The target is the lipopolysaccharide export system protein LptA from Motiliproteus.

Target sequence: MRQTSRCSRLIGSLCLSALMLASTAVQALPEDKEQPINIAADSAELDDGKRTAIYTGAVKLVQGTLELEADKLTLYADDKGDINRIVATGKPAHFQQQHQAGAPLTHGYGLTIEFEVLKDLLTLTEQAKLVRASDTFTGQQIKVNTNSNVIRAFSDESKPSSRVEMVIQPRSDKKDNSKEDNAQ

Starting binder sequence: EPPPEVYILEENDDYVTKEVIGKNPQGKDVRAIVKYSKKKPISRTLLENLAYQFGLTEEEFDELLQ

Co-folded model of the target and the binder:
């Protein structure tokens, strides 16, 4: 008796989840930036005069499919009170996001992660790493446009460990490799 | 389970700083410091995100600060 019973129950749960999703009706590609931002942390400090909020301790931010995990996260708002910039720091900070419906998650790491909302720009800085499907990018800084899905990686010539490196898997599979085709 | 406690840390003619101490929906201790102008409404989005820490709506949290 292998894990057949767990697989059956997992499949049942997915069907219920799909039904709840279908009740929202319109499936015109909803953007994460249009979803509510939910943040959990041990402590927070809001300074409304500066239009900033600082979250500290086991920070997790969720907005749609975007998830950020960090030790510290700062929100910056514009004059209307809309959040326009998010800065997260950690050892490392981590984000994940589904860059299009049905795609595998993109994972990013860096000591600092900055999201510039109006530019749709995520910047990973220091020990930067981005994993998309089976492709891996590393460098001093990685910039990801979350609308166009363009990735740019940069080095710091003064830091030899910051050289841009990319590992591209030989498969054309559109999801994470579930097999160990590259047994290296 | 008890409602969040609110303390005034600093207040002058221009602004007030309050401390909010409570628990998140999972029962974990959370703390917030809120500094805002006495003459302007607090930014709604920042307040909504902060209220989430305590399992409150923006409206409930704003009322708590009154």
């Amino acid at each position: 008796m292998r894990q057949t019973s767990r697989c059956s129950r997992l499949i049942g749960s997915l069907c219920l989840s799909a039904l709840m999703l279908a009740s929202t009706a319109v499936q015109a590609l909803p953007e994460d930036k249009e979803q509510p931002i939910n943040i959990a942390a041990d402590s927070a400090e809001l300074d409304d005069g500066k239009r900033t909020a600082i979250y500290t301790g086991a920070v997790k931010l969720v907005q749609g499919t975007l998830e950020l995990e960090a030790d510290k996260l700062t929100l910056y708002a514009d004059d209307k009170g809309d959040i326009n910039r998010i800065v997260a720091t950690g050892k490392p900070a981590h984000f994940q996001q589904q860059h299009q419906a049905g795609a595998p998650l993109t994972h990013g790491y860096g000591l600092t992660i900055e999201f510039e909302v109006l530019k749709d720009l995520l910047t990973l800085t220091e020990q930067a790493k981005l994993v998309r499907a089976s492709d891996t990018f590393t460098g001093q800084q990685i910039k990801v446009n979350t609308n166009s899905n363009v990735i740019r990686a940069f080095s710091d010539e003064s830091k030899p460990s910051s050289r841009v490196e990319m590992v591209i898997q030989p498969r054309s599979d559109k999801k994470d490799n579930s097999k160990e085709d590259n047994a290296q | 389970e008890p409602p969040p406690e609110v303390y005034i840390l600093e207040e002058n003619d221009d602004y007030v700083t309050k401390e909010v101490i409570g628990k998140n929906p999972q029962g974990k201790d959370v703390r917030a410091i809120v500094k805002y102008s006495k003459k302007k409404p607090i930014s709604r989005t920042l307040l909504e995100n902060l209220a989430y820490q305590f399992g409150l709506t923006e409206e409930e949290f704003d009322e708590l600060l009154q």

Every structure here, and every verdict on whether a replacement strengthens, weakens or maintains binding, is computed rather than measured.

## Variant 1

Q: How does the starting binder fare with valine in place of Ala32, histidine in place of Thr45 and lysine in place of Tyr52?

A: It ranks lower, so the start remains the working design. His45 hydrogen-bonds to target Asp82, where threonine bonded to the Gly81 backbone. Lys52 trades tyrosine's packing against target Asn38 and Ile39 for hydrogen bonds to Asn38 and the Ile37 backbone. Binder Arg31 also loses its backbone bond to target Asp42. No single replacement can be blamed.

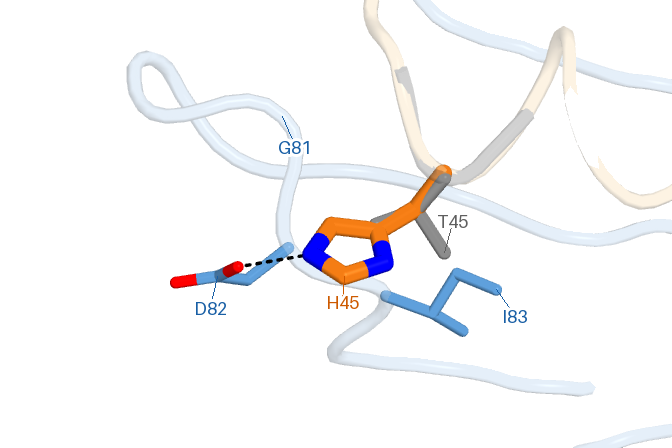
Histidine (orange) in place of binder Thr45 (gray), with target Gly81, Asp82 and Ile83 in blue. These views use one predicted model apiece and draw its polar contacts as dashes; the text follows the consensus of the predictions, so the two can differ.

## Variant 2

Q: What does phenylalanine in place of Ser43 do in the binder's loop?

A: Predicted binding is reduced. Serine hydrogen-bonds to target Asp48 through both backbone and side chain. Phenylalanine keeps only the backbone bond and lies against target Arg51, Asp79, Lys80 and Gly81. A bulky, nonpolar ring may be poorly suited to this charged patch, despite the added contact.

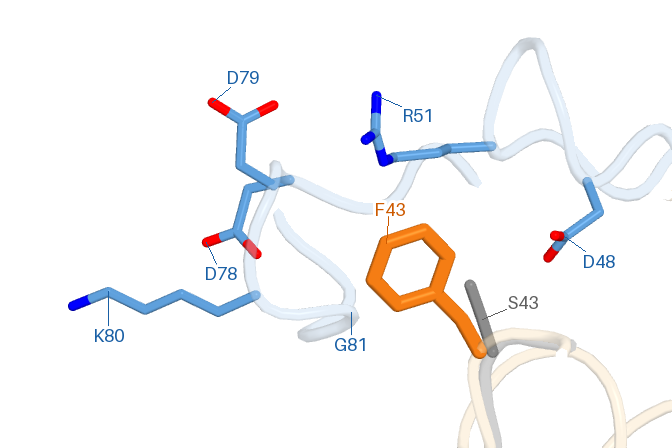
Phenylalanine in place of binder Ser43, with target Asp48, Arg51 and Asp78 through Gly81.

## Variant 3

Q: What happens to the binder with valine in place of Ile33, isoleucine in place of Leu46 and tyrosine in place of Leu50?

A: It scores far below the working design, and no reliable bound arrangement emerges. Both leucines belong to the binder's helix and had rested on the target's own Leu46. Altered branching and a larger ring could disrupt this hydrophobic fit, though their effects are not separated.

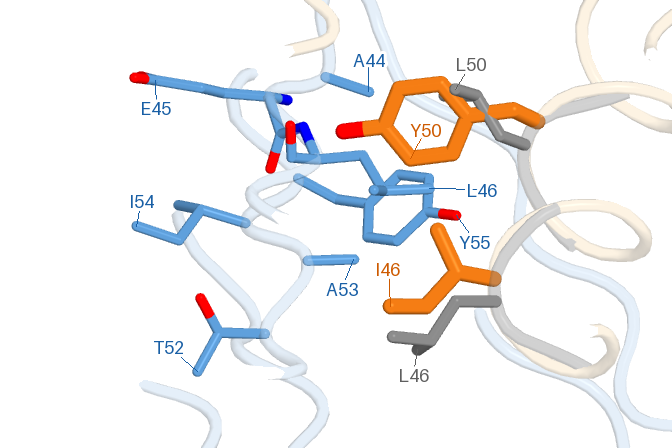
Isoleucine and tyrosine in place of binder Leu46 and Leu50, overlaid on the earlier pose, with target Ala44 through Leu46 and Thr52 through Tyr55.

## Variant 4

Q: Suppose the binder has phenylalanine in place of Val30, valine in place of Ile33 and glutamate in place of Tyr52. What follows?

A: Predicted binding is about unchanged, and the working design stays. Phe30 covers target Ala41 through Ala44, a stretch that valine only grazed. Val33 retains the backbone bonds to target Ala44 and Leu46 but loses the packing against Glu45, while Glu52 gives up tyrosine's packing against target Asn38 and Ile39. Gains and losses may cancel, or each may be small.

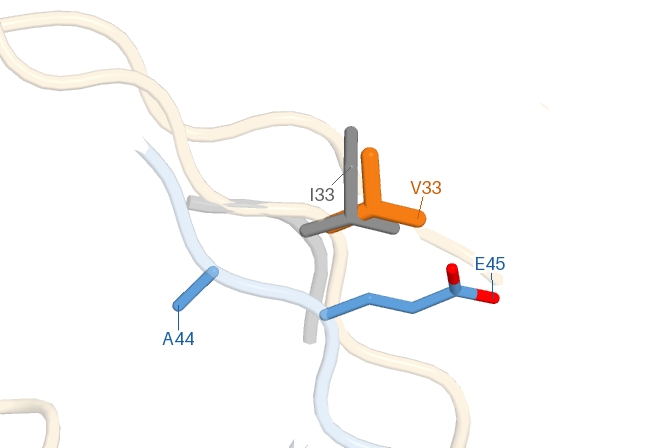
Valine in place of binder Ile33, with target Ala44 and Glu45.

## Variant 5

Q: What is the effect of alanine in place of Thr45 in the binder's helix?

A: The variant ranks about level and is not kept. Alanine still touches target Ile83 but lacks the hydroxyl that bonded to the Gly81 backbone, and binder Ile42 gains contact with target Leu46. The threonine's hydrogen bond appears dispensable.

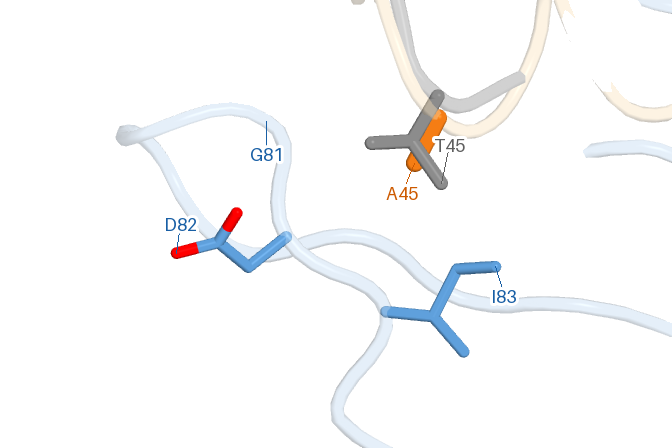
Alanine in place of binder Thr45, with target Gly81, Asp82 and Ile83.

## Variant 6

Q: How does methionine in place of Arg31, on the binder's third strand, compare?

A: It leaves predicted binding essentially unchanged, so arginine stays. The backbone bonds to target Asp42 and Ala44 persist, and methionine adds contact with target Ser43, while binder Gln53 loses its contacts with target Ile39 and Ala40. Position 31 probably contributes mainly through strand pairing, which needs no charge.

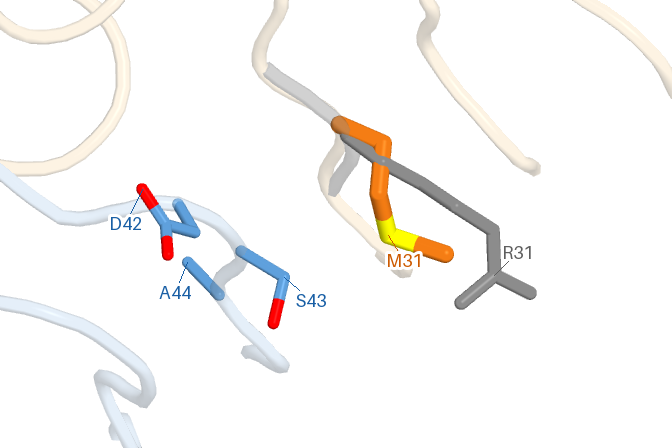
Methionine in place of binder Arg31, with target Asp42, Ser43 and Ala44.

## Variant 7

Q: What comes of tyrosine in place of Leu47 in the binder's helix?

A: The variant scores on a par with the working design and is set aside. The longer side chain settles against target Leu46, which leucine scarcely reached, and binder Asn49 shifts from target Leu75 to Ile39. Extra packing here brings no evident benefit.

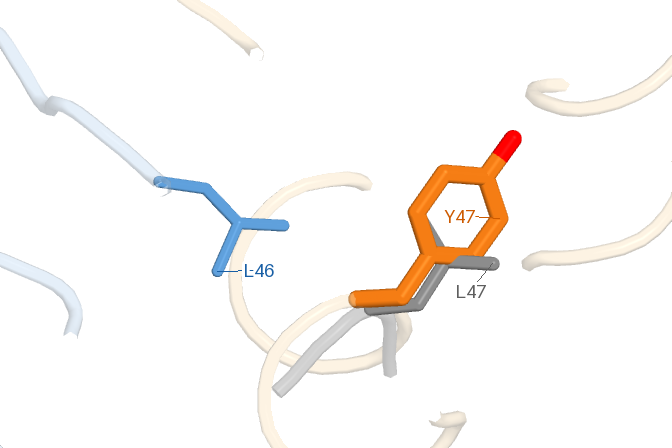
Tyrosine in place of binder Leu47, with target Leu46.

## Variant 8

Q: Where does the binder rank with histidine in place of Lys35?

A: About where it did, and lysine is retained. Histidine preserves the backbone bonds to target Leu46 and Asp48 and the contact with Asp47. It adds packing and a hydrogen bond with target Glu45, while binder Gln53 loses its bond to target Ile39. Again, the backbone seems to matter more than the side chain.

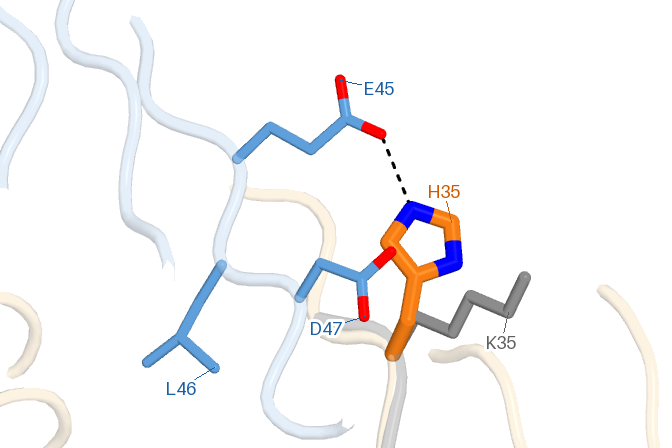
Histidine in place of binder Lys35, with target Glu45, Leu46 and Asp47.

## Variant 9

Q: What if the binder carries arginine in place of Lys35, methionine in place of Leu46 and phenylalanine in place of Leu47?

A: The combination is computed to be unfavorable. Arg35 forms salt bridges with target Glu45 and Asp47, and Phe47 makes as little contact as leucine did. Met46 reaches target Ala53 but loses the target's Leu46 and Leu75. That lost hydrophobic packing may outweigh the new charge pairs, although methionine is not tested alone.

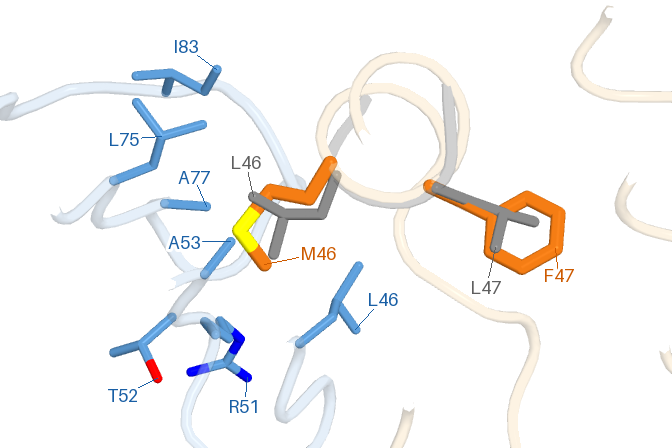
Methionine and phenylalanine in place of binder Leu46 and Leu47, with target residues including Leu46, Ala53 and Leu75.

## Variant 10

Q: How does the binder respond to methionine in place of Lys28, isoleucine in place of Ala32 and valine in place of Ile33?

A: Predicted binding is greatly reduced, and the binder cannot be placed with confidence. Methionine cannot make Lys28's salt bridge to target Asp42, and isoleucine may crowd target Ala44, which alanine just brushed. Val33 is a less likely sole cause, since variant 4 tolerates it.

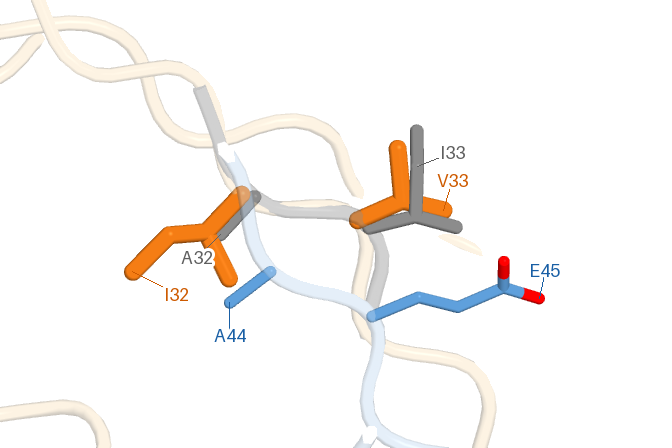
Isoleucine and valine in place of binder Ala32 and Ile33, with target Ala44 and Glu45.

## Variant 11

Q: What results from methionine in place of Lys35, arginine in place of Ser43 and histidine in place of Thr45 in the binder?

A: This variant ranks far lower and yields no dependable model of the complex. The original residues hydrogen-bonded to target Leu46, Asp48 and Gly81. Arg43 might bring unwelcome bulk and positive charge near target Arg51, and His45 also appears in the unfavorable variant 1, but the cause is unresolved.

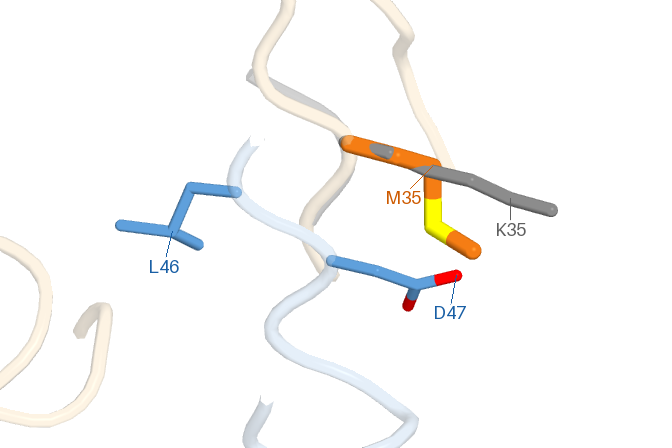
Methionine in place of binder Lys35, overlaid on the earlier pose, with target Leu46 and Asp47.

## Variant 12

Q: How does the binder do with lysine in place of Arg31, proline in place of Ala32 and isoleucine in place of Leu47?

A: It scores far below the working design, with its placement too uncertain to read contacts. Ala32 and Leu47 hardly touched the target, but position 32 lies between residues whose backbones pair with target Asp42, Ala44 and Leu46. Proline restricts the backbone and lacks an amide hydrogen, so a distorted strand is a plausible, unproven explanation.

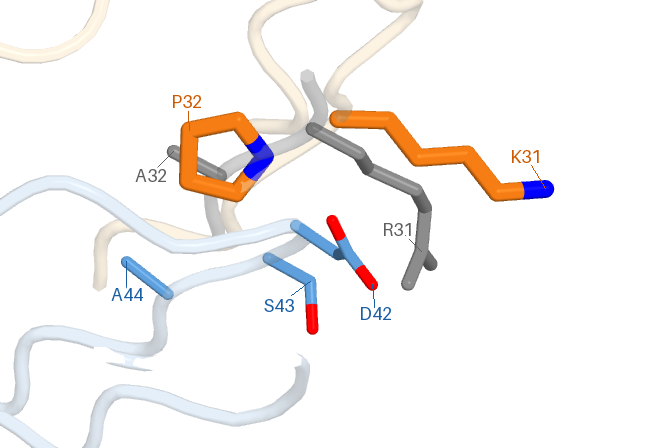
Lysine and proline in place of binder Arg31 and Ala32, overlaid on the earlier pose, with target Asp42, Ser43 and Ala44.

## Variant 13

Q: What happens to the binder with arginine in place of Lys40, alanine in place of Ser43 and threonine in place of Asn49?

A: Predicted binding is improved, and this becomes the working design. Where lysine had no lasting contact, Arg40 forms a salt bridge with target Asp48 and bonds to its backbone, though it also approaches the like-charged target Arg51. Ala43 loses serine's side-chain bond to Asp48, keeps the backbone bond and touches Arg51.

Thr49 retains asparagine's contact with target Leu75, adds Ile37 and Ile39, and hydrogen-bonds to target Tyr55. Its methyl and hydroxyl seem suited to this mostly nonpolar patch, but the credit belongs to the three replacements together.

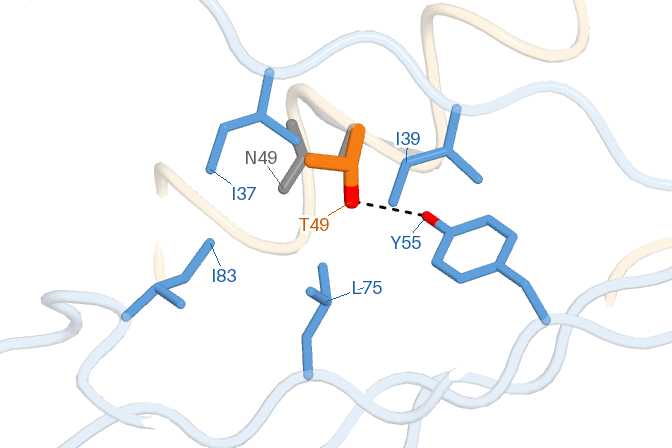
Threonine in place of binder Asn49, with target Ile37, Ile39, Tyr55, Leu75 and Ile83.

## Variant 14

Q: With those replacements carried forward, what does methionine in place of binder Gln53 do?

A: It is computed to be favorable and joins the working design. Glutamine hydrogen-bonded to the backbone of target Ile39 and Ala41. Methionine gives up those bonds, keeps the contact with target Tyr55 and nestles against Ala41, Ser43 and Ala44 of the target. A flexible, nonpolar side chain probably fills this space without the cost of stripping water from an amide.

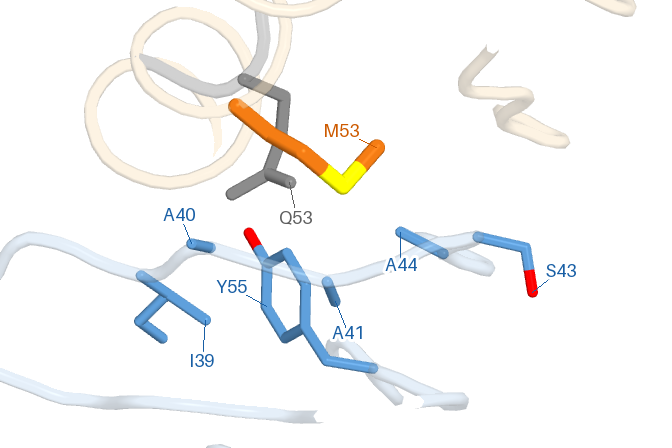
Methionine in place of binder Gln53, with target Ile39 through Ala41, Ser43, Ala44 and Tyr55.

## Variant 15

Q: What is the effect of glutamate in place of Asp29 on the binder's third strand?

A: Predicted binding is about the same, so aspartate stays. Either residue only skims target Asp42, and lengthening the side chain creates no new interaction.

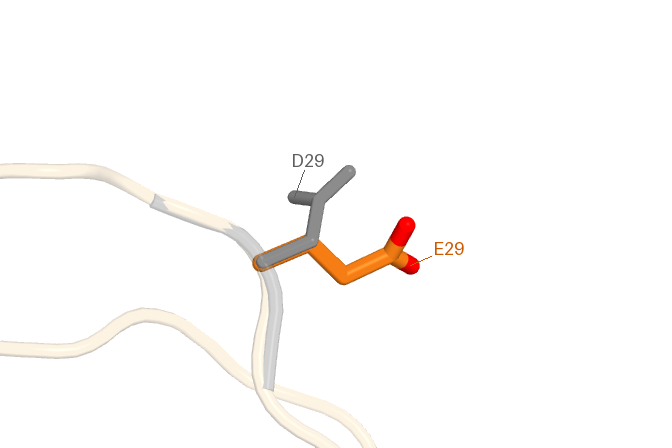
Glutamate in place of binder Asp29, with no target residue near enough to draw.

## What the target favors

The best design overall is variant 14, carrying Arg40, Ala43, Thr49 and Met53. It ranks far higher than the start, and its interface is predicted with confidence.

Final binder sequence: EPPPEVYILEENDDYVTKEVIGKNPQGKDVRAIVKYSKKRPIARTLLETLAYMFGLTEEEFDELLQ

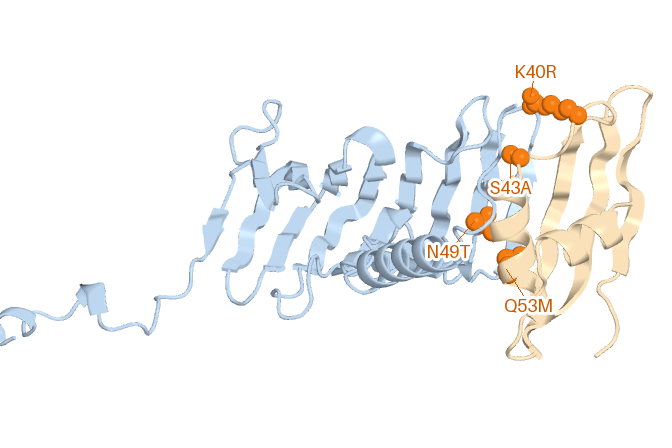
The final complex, with the target pale blue, the binder pale orange and the side chains that differ from the start as orange spheres.

The predictions favor a binder strand whose residues 31, 33 and 35 pair, backbone to backbone, with target Asp42, Ala44, Leu46 and Asp48. Side chains at those binder positions allow some variety, whereas position 32 is safest as alanine: every combination that changes it ranks lower. In the binder's loop, the favored pairing is arginine at 40, reaching target Asp48, with a small residue at 43.

On the binder's helix, the predictions favor leucines at 46 and 50 against target Leu46, threonine at 49 beside target Leu75 and Tyr55, and nonpolar methionine at 53, the only gain shown by a lone replacement. They argue against bulk at binder position 43 and, less certainly because the replacements come in groups, against proline within the strand, histidine at 45 and reshaping the leucines at 46 and 50.